User: The target is a bacterial endonuclease domain-containing protein: MDKITRDKARELRHHPTPQERKLWQYLRGRRLGGFRFRRQHPVGPYILDFYCCERRLAVELDSSQHSFPEHGERDSDRSQTLQAEGIRVLRFWNLDIDRRLQVVAEEIFRALEEV
The starting binder is a nanobody: QVQLVESGGGLVQAGDSLRLACAASGITISDYVMGWFRQAPGKEREYIARILPALGRTYYADSVKGRYTISRDNAKNTAYLQMNSLKPEDTANYYCAAAEFPSFGLDEEDADYWGQGTQVTVSS

This is the structural model for those sequences.
């Protein structure tokens, strides 16, 4: 039925990707340097993958399918909105999560230590 | 069985240098945050330095910045602490510690393994 199909689509849209789940194991419970992260944090019309309020630091994961030239208009508007809120953004490819997760976590920690 | 064995401690004069070594077995230090702590008589154990496993980035307590350097040799599975311009207040028992990534905290509770300590005494 249409309801079952819609419920499955909603469920899929709300489920974290495998890479989001991997990174969350490093961030949850204040595990990364004692800083608290939240998932799927809303800021205006945008949703941040991971956000540390204490440092106003967002971490976003992009699929390898976004390795082609950037989509300038979308990123510009989003960047201006986040900049107006004083939010710093680190971006990593999903491939970085799969292959170099320790490096990703160390870069996030470095950014948290920067004021 | 994991072992961390510190060496290189001893009695030195103020202004001298010392290098401590922490030889590890049972773990591969390139997978761990390696760190040094110290405990002066009658005081709480104090974090002094750590080195992160993947990129080798180092961090120091303010009390030792500019005088101490933490390093590692992955081929020898050994971490080091180079201590320069030593002062009498640096007198303490020095401990090597290892924490499974991603623990990056400064607290003793973050460490998974500890060495037995090596005594450093700095005379005036």
């Amino acid at each position: 039925m249409d309801k079952i199909t819609r419920d499955k689509a909603r469920e899929l849209r709300h489920h974290p990707t495998p890479q989001e789940r991997k990174l969350w194991q490093y961030l949850r419970g204040r595990r990364l340097g004692g800083f608290r992260f939240r998932r799927q944090h809303p800021v205006g019309p945008y949703i941040l993958d991971f956000y540390c309020c204490e440092r106003r630091l967002a971490v976003e994961l992009d699929s390898s399918q976004h390795s082609f030239p950037e989509h300038g208009e979308r990123d510009s508007d989003r960047s201006q909105t986040l900049q107006a809120e004083g939010i710093r953004v680190l971006r990593f490819w999903n491939l970085d999560i799969d292959r170099r997760l320790q490096v990703v976590a160390e870069e996030i920690f470095r950014a948290l230590e920067e004021v | 069985q994991v072992q961390l064995v510190e060496s290189g401690g001893g009695l030195v004069q103020a202004g001298d240098s010392l290098r401590l070594a922490c030889a590890a077995s049972g773990i591969t230090i390139s997978d761990y945050v390696m760190g040094w702590f110290r405990q002066a008589p009658g005081k709480e154990r104090e974090y002094i330095a750590r080195i992160l496993p993947a990129l080798g980035r180092t961090y120091y307590a303010d009390s030792v910045k500019g005088r101490y350097t933490i390093s590692r040799d992955n081929a020898k599975n050994t971490a080091y602490l180079q201590m320069n311009s030593l002062k009498p207040e640096d007198t303490a028992n020095y401990y090597c510690a290892a924490a499974e990534f991603p623990s990056f905290g400064l607290d003793e509770e973050d460490a998974d393994y500890w060495g037995q300590g090596t005594q450093v005494t700095v005379s005036s």
Where do they meet?

Advisor: The site comprises the target's helical residues Y26, Q102, V103, A105, E106, E107, F109, R110 and E113, and its loop residues R31, L32 and G33. The nanobody reaches it with CDR2 and CDR3. Numbering is sequential along each chain, with no antibody scheme applied. All structures and changes in binding here are computational predictions, unconfirmed by measurement.

User: Could L55T in the binder's CDR2 boost binding to the target?

Advisor: Yes, it is predicted to. L55 rests against the target's V103, E106 and E107, and its backbone hydrogen-bonds to E106. Threonine keeps that bond and adds another to E106. A small hydroxyl side chain probably suits this carboxylate better than a purely hydrocarbon one. The L55T variant becomes the current lead.

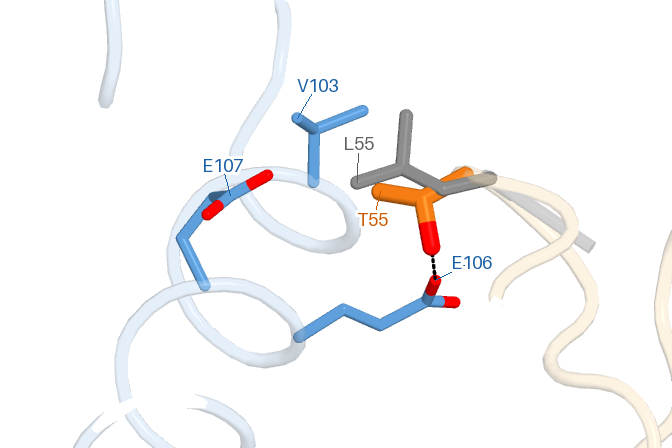
L55T beside target V103, E106 and E107, with the old side chain in gray, the new one in orange and target residues in blue. Here and below, any dashes link polar atoms that lie close in one sampled model; only those that persist from model to model count as bonds in the text.

User: Should L52K/P53R/A54V be avoided?

Advisor: Yes, predicted binding drops sharply. In the current lead, these CDR2 residues lie against the target: L52 and P53 on E106, and A54 on Q102 and V103, with a backbone hydrogen bond to E106. The variant has no reliable modelled pose. Larger side chains may crowd this snug turn, but no single replacement can be blamed.

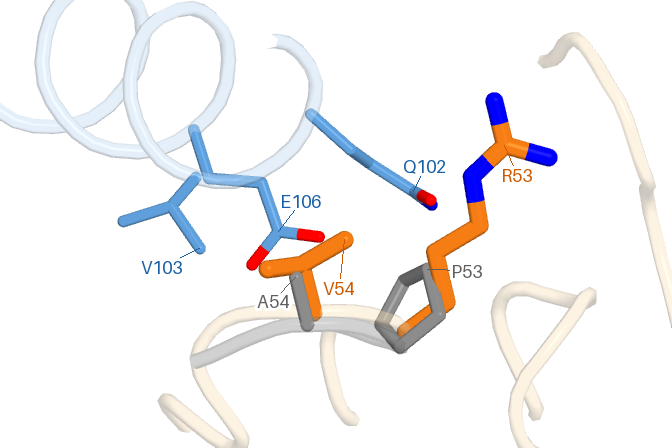
A54V and P53R near target Q102, V103 and E106, with the variant laid onto the earlier pose.

User: I only have budget for variants that improve binding. Does R57Y qualify?

Advisor: It qualifies; predicted binding goes up. R57 in CDR2 forms a salt bridge with the target's E107, but also sits against the target's positively charged R110. Tyrosine hydrogen-bonds to E107 and lies against both residues, so it probably gains by keeping a polar link while removing the repulsion. R57Y joins L55T in the current lead.

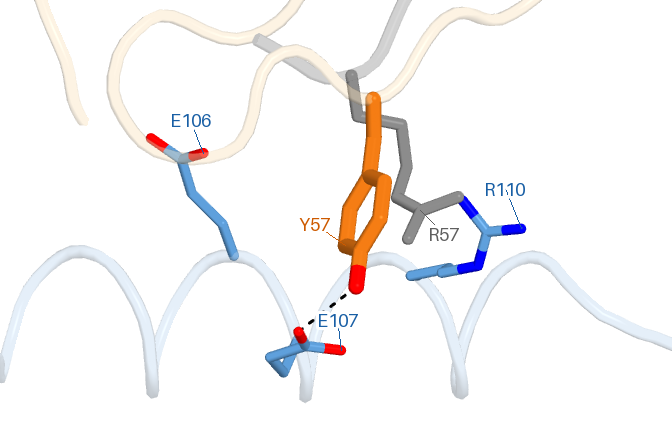
R57Y with target E106, E107 and R110.

User: Is Y59E tolerated without loss of affinity?

Advisor: No, a large loss is predicted. Y59 in CDR2 leans on the target's F109 and E113, whereas the glutamate variant finds no convincing placement. A likely reason is that it gives up the ring's packing and brings a negative charge toward E113.

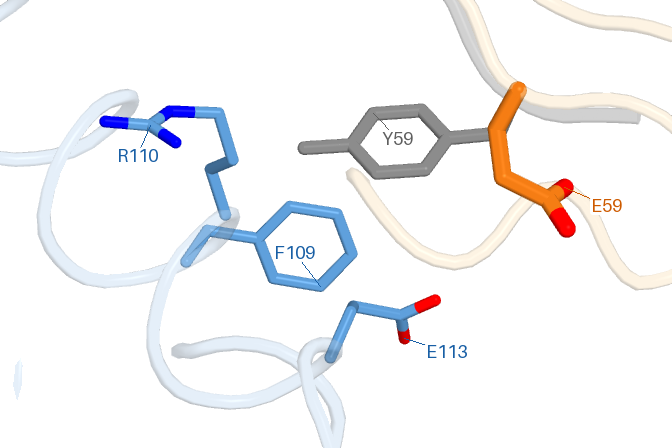
Y59E with target F109, R110 and E113.

User: Would T55V/Y57F/Y59F bind more weakly than the current lead, or more strongly?

Advisor: Much more weakly, by prediction. Each replacement removes a hydroxyl from CDR2 while roughly keeping the shape. That rules out the side-chain hydrogen bonds from T55 to the target's E106 and from Y57 to its E107, and no dependable pose emerges. This acidic stretch seems to need polar partners, though the trial cannot separate the three replacements.

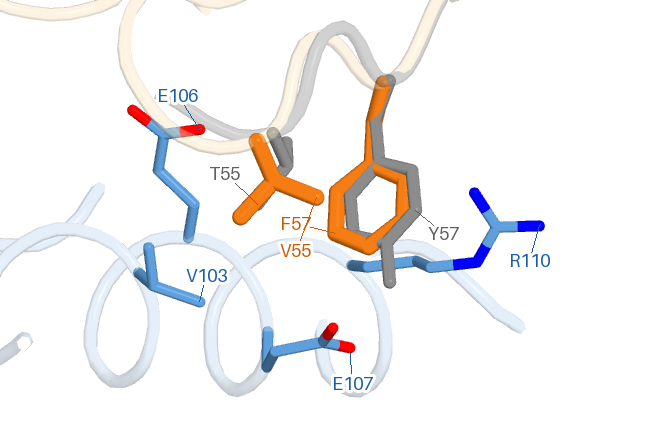
Y57F and T55V near target V103, E106, E107 and R110, with the variant laid onto the earlier pose.

User: Is P53Y a neutral change as far as binding goes?

Advisor: No, it is predicted to be highly detrimental. The binder's P53 touches the target's E106, and with tyrosine there the binding position becomes uncertain. Proline may hold the CDR2 turn in shape, or the aromatic ring may simply be too large.

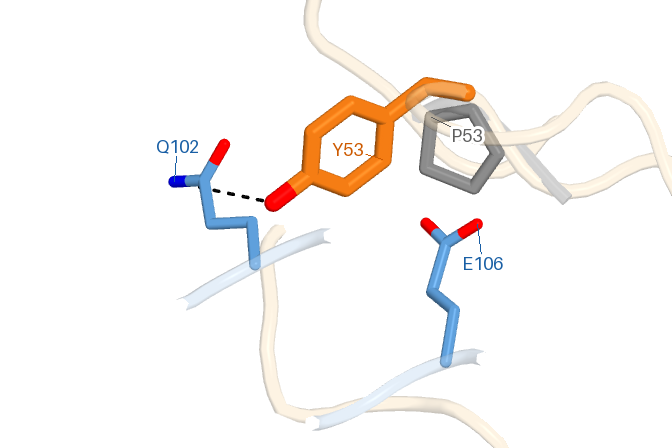
P53Y with target Q102 and E106.

User: Could L52D strengthen binding?

Advisor: No, it likely weakens it greatly. The binder's L52 sits against the target's E106, and the aspartate variant cannot be placed with confidence. Exchanging a hydrophobic contact for a carboxylate next to another carboxylate is a plausible cause.

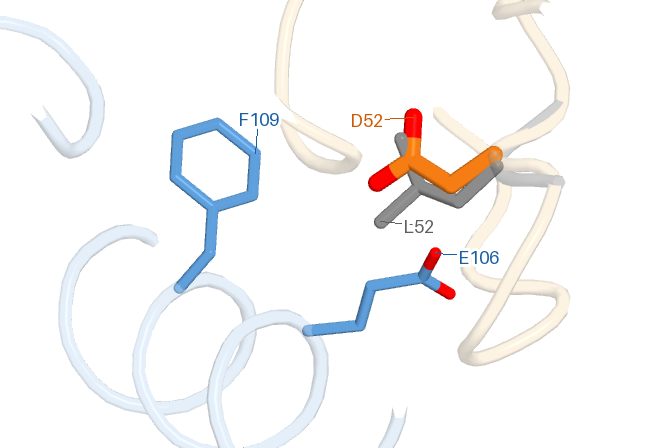
L52D near target E106 and F109, with the variant laid onto the earlier pose.

User: Should I steer clear of F101Y?

Advisor: Not necessarily; it is predicted to be about neutral. F101 in CDR3 contacts the target's Y26, Q102 and A105. Tyrosine keeps the first two, trades A105 for E106, and hydrogen-bonds to E106 and the backbone of Q102. Those bonds may only repay the cost of taking the hydroxyl out of water. The current lead keeps F101.

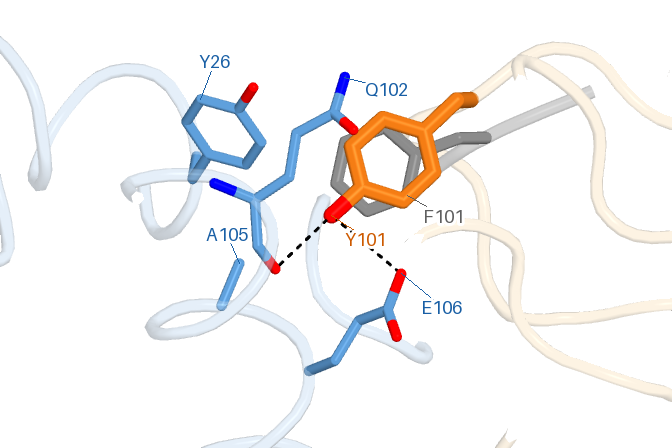
F101Y with target Y26, Q102, A105 and E106.

User: If I pay only for better binders, does F104V make the cut?

Advisor: It doesn't; predicted binding is essentially flat. F104 in CDR3 nestles against the target's L32, E106 and F109, while valine only grazes its G33. The contacts do not explain why losing so much packing costs so little. F104 stays.

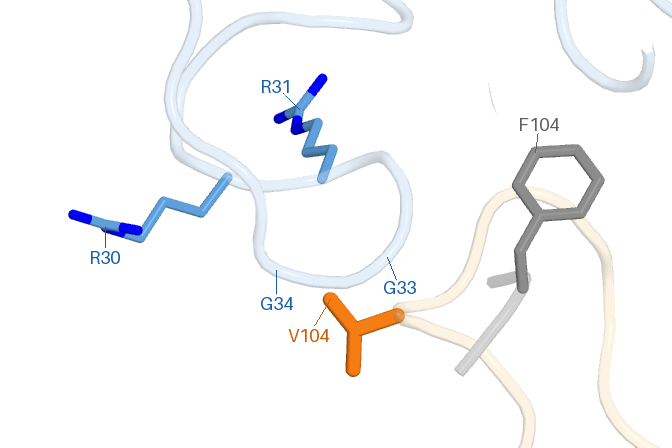
F104V near target R30, R31, G33 and G34, with the old binder laid onto the new pose.

User: Can the binder take P102A without losing affinity?

Advisor: No, predicted affinity falls. P102 in CDR3 just brushes the target's R31, and alanine brushes R31 and G33. Such faint contacts say little about the loss, which may come from giving up proline's stiffness with no real packing in return.

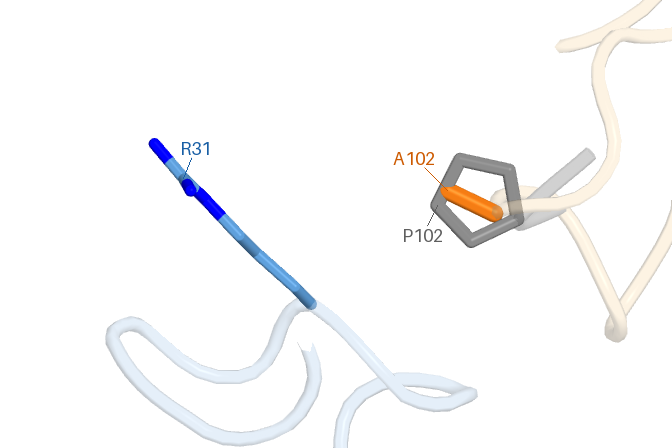
P102A with target R31.

User: Would P53G/Y57R/F104L be weaker or stronger than the current lead?

Advisor: Far weaker, most likely, and no trustworthy pose is found. The replacements remove the proline lying on the target's E106, restore the positive charge near its R110, and alter the side chain against its L32 and F109. Y57R undoes an earlier predicted gain, but its share of this loss is unknown.

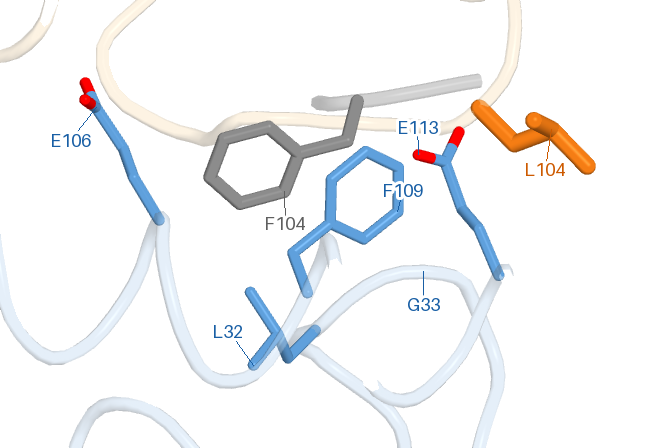
F104L with target L32, G33, E106, F109 and E113.

User: Is P102L/F104M/D107R, all in CDR3, neutral for binding?

Advisor: No, it is predicted to be beneficial. Where P102 only skims the target's R31, leucine packs against its Y26 and R31 and makes a backbone-to-backbone hydrogen bond with its G33. M104 keeps phenylalanine's contacts with the target's L32, E106 and F109 and adds A105. Binder position 107 has no lasting contact before or after. A closer fit of CDR3 may explain the gain, but no one replacement can take the credit. All three enter the current lead.

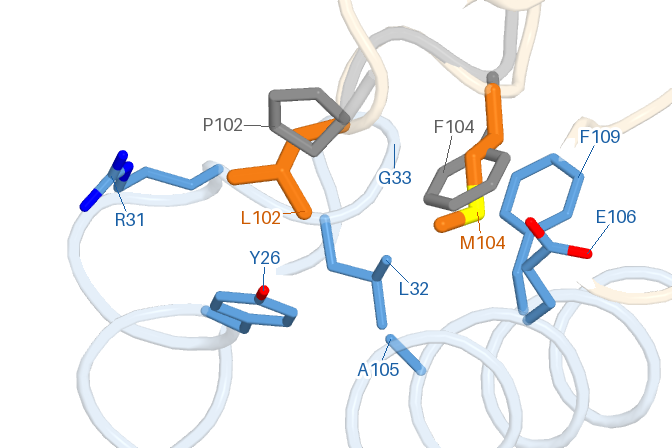
F104M and P102L with target Y26, R31, L32, G33, A105, E106 and F109.

User: Could S103G in the binder improve its hold on the target?

Advisor: No, a steep decline is predicted. Neither serine nor glycine makes steady contact with the target, so the contacts offer no explanation. The position lies between the binder's L102 and M104, and glycine may loosen the backbone that presents them.

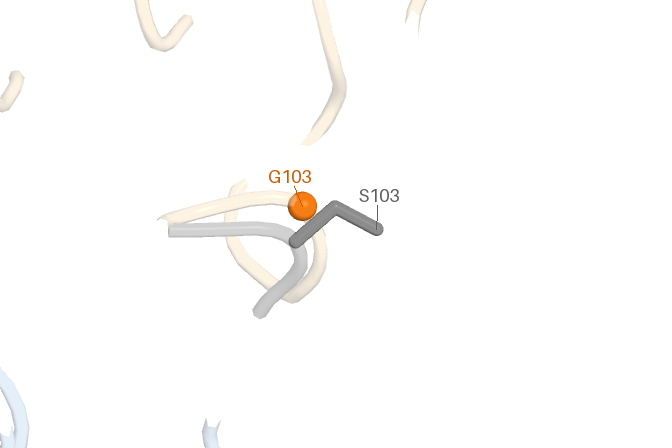
S103G, with no target residue close enough to be drawn.

User: Is A111G one to avoid?

Advisor: Yes, computed binding drops. This CDR3 position stays clear of the target either way. Elsewhere, the binder's R50 and L52 gain contact with the target's F109, and P53 with its E106, which does not account for a loss. Extra flexibility in CDR3 is one possible cause.

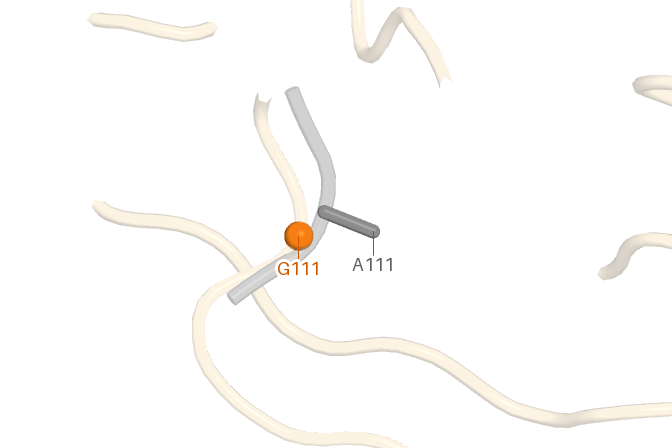
A111G, with no target residue close enough to be drawn.

User: On my improvements-only budget, does Y59W qualify?

Advisor: It doesn't; predicted binding goes down. The binder's Y59 rests on the target's F109 and E113, but tryptophan scarcely reaches E113, and the binder's L102 loses its contact with the target's R31. The binder gains a salt bridge from R50 to E113 and a contact from P53 to the target's E106, apparently too little to compensate. The larger ring may fit poorly here.

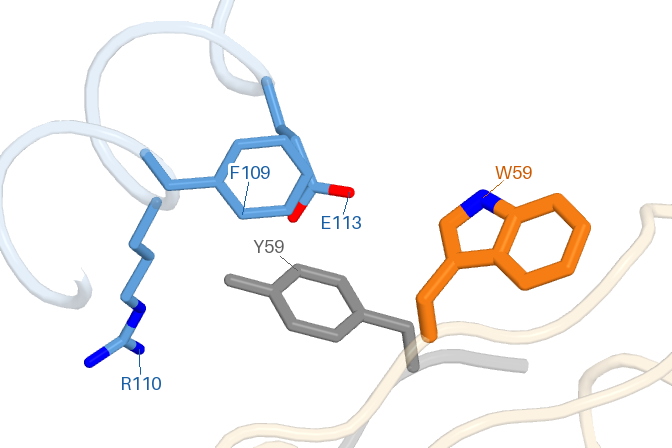
Y59W with target F109, R110 and E113.

User: Is M104L tolerated with affinity intact?

Advisor: No, the predicted loss is large. Leucine at this binder position keeps the target's L32, E106 and F109 but misses A105, while the binder's P53 gains contact with E106. Methionine's flexible, unbranched chain may fit this version of CDR3 better. Still, valine matched phenylalanine in an earlier lead with hardly any contact, so packing alone does not explain this position.

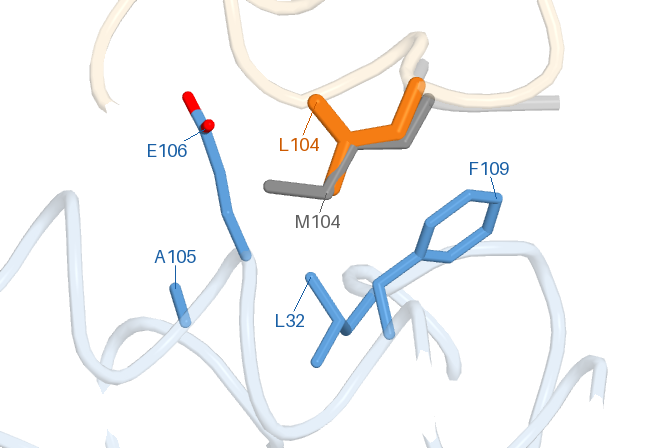
M104L with target L32, A105, E106 and F109.

User: Would Y57R/S103G/M104L bind more weakly or more strongly?

Advisor: Much more weakly, according to the prediction. The binder's R57 regains the salt bridge to the target's E107 along with the like-charge encounter with its R110. The binder's G103 makes no steady contact, and L104 again misses the target's A105. The result agrees with the earlier single trials at all three positions.

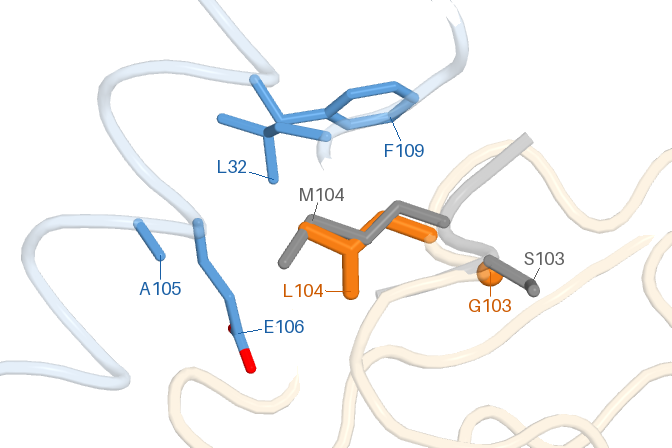
M104L and S103G with target L32, A105, E106 and F109.

User: Is Y59K neutral for binding?

Advisor: No, it is expected to help. Lysine gives up tyrosine's packing on the target's F109 and E113 and forms a salt bridge with E113, as does the binder's R50. That R50 bridge also appears with the weaker Y59W, so lysine's own charge is the likelier source of the gain. This fits the poor predicted showing of glutamate here. Y59K is carried into the current lead.

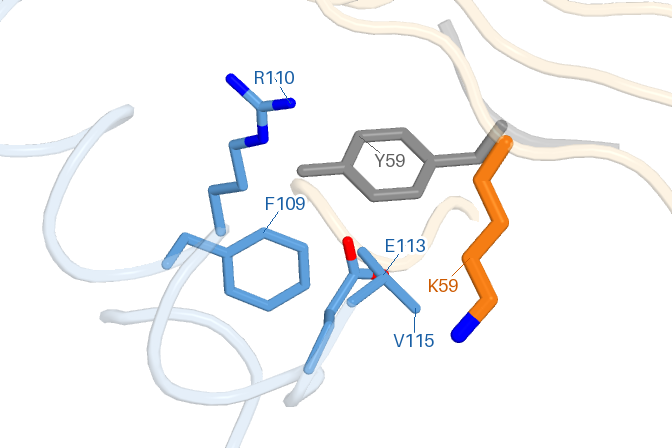
Y59K with target F109, R110, E113 and V115.

User: Could L106V in the binder's CDR3 boost binding?

Advisor: No, it likely reduces it. Neither side chain has a steady target contact, yet the interface shifts. The binder's L102 loses its backbone bond to the target's G33, M104 leaves the target's L32, and A54 stops packing on its E106. New contacts from the binder's L52, P53 and F101, to the target's F109, E106 and L32 respectively, seem not to compensate. The leucine may support the loop's shape, and it stays.

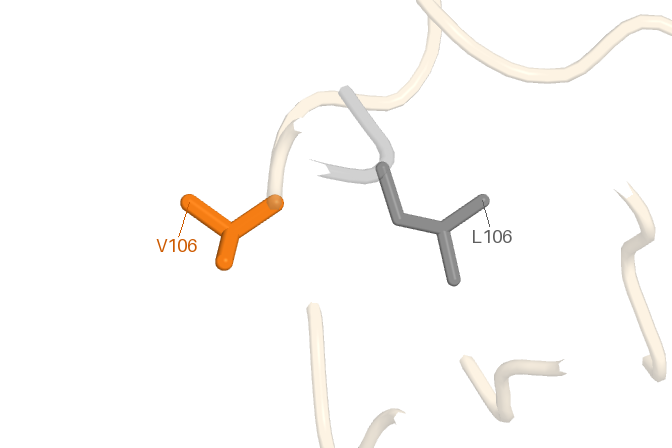
L106V, with no target residue close enough to be drawn.

User: Which design comes out best overall?

Advisor: The one carrying L55T/R57Y/Y59K/P102L/F104M/D107R, which is predicted to bind far better than the start and has a confidently modelled interface.
Its sequence is: QVQLVESGGGLVQAGDSLRLACAASGITISDYVMGWFRQAPGKEREYIARILPATGYTKYADSVKGRYTISRDNAKNTAYLQMNSLKPEDTANYYCAAAEFLSMGLREEDADYWGQGTQVTVSS

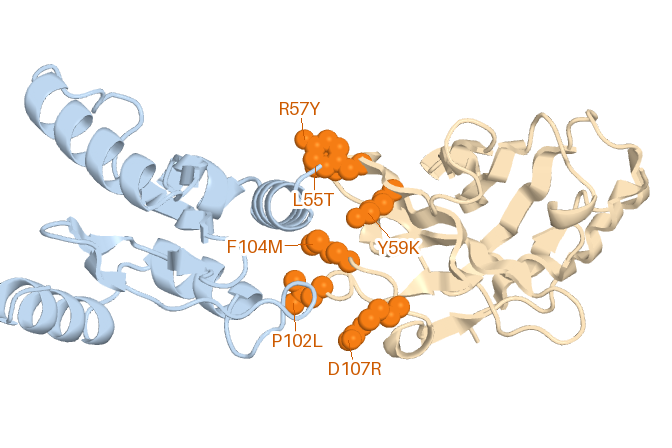
The whole final complex, with the target in pale blue, the binder in pale orange and side chains that differ from the start as orange spheres.

User: What does this target want from a binder?

Advisor: The predictions favor polar and charged partners from CDR2 along the target's acidic helix. The target's E106 is central: the binder's L52 lies against it, the backbones of A54 and T55 hydrogen-bond to it, and T55 adds a hydroxyl. Its E107 and R110 suit an uncharged hydrogen-bonding ring, the binder's Y57, which bonds to both in the final model. Its E113 suits positive charge, supplied by the binder's K59 and R50.

From CDR3, they favor hydrophobic side chains. The binder's F101 covers the target's Y26, Q102, A105 and E106, with tyrosine about as good. L102 reaches the target's Y26 and R31 and bonds to the backbone of G33, while M104 lies across its L32, A105, E106 and F109. L102 and M104 arrive together with the binder's R107, so their separate contributions remain uncertain.

The predictions argue against acids at binder positions 52 and 59, arginine at 57, tyrosine at 53, tryptophan at 59, alanine at 102, leucine in place of M104, and stripping the CDR2 hydroxyls together. They also favor keeping the binder's S103, L106 and A111, which make no steady contact with the target but may hold CDR3 in shape.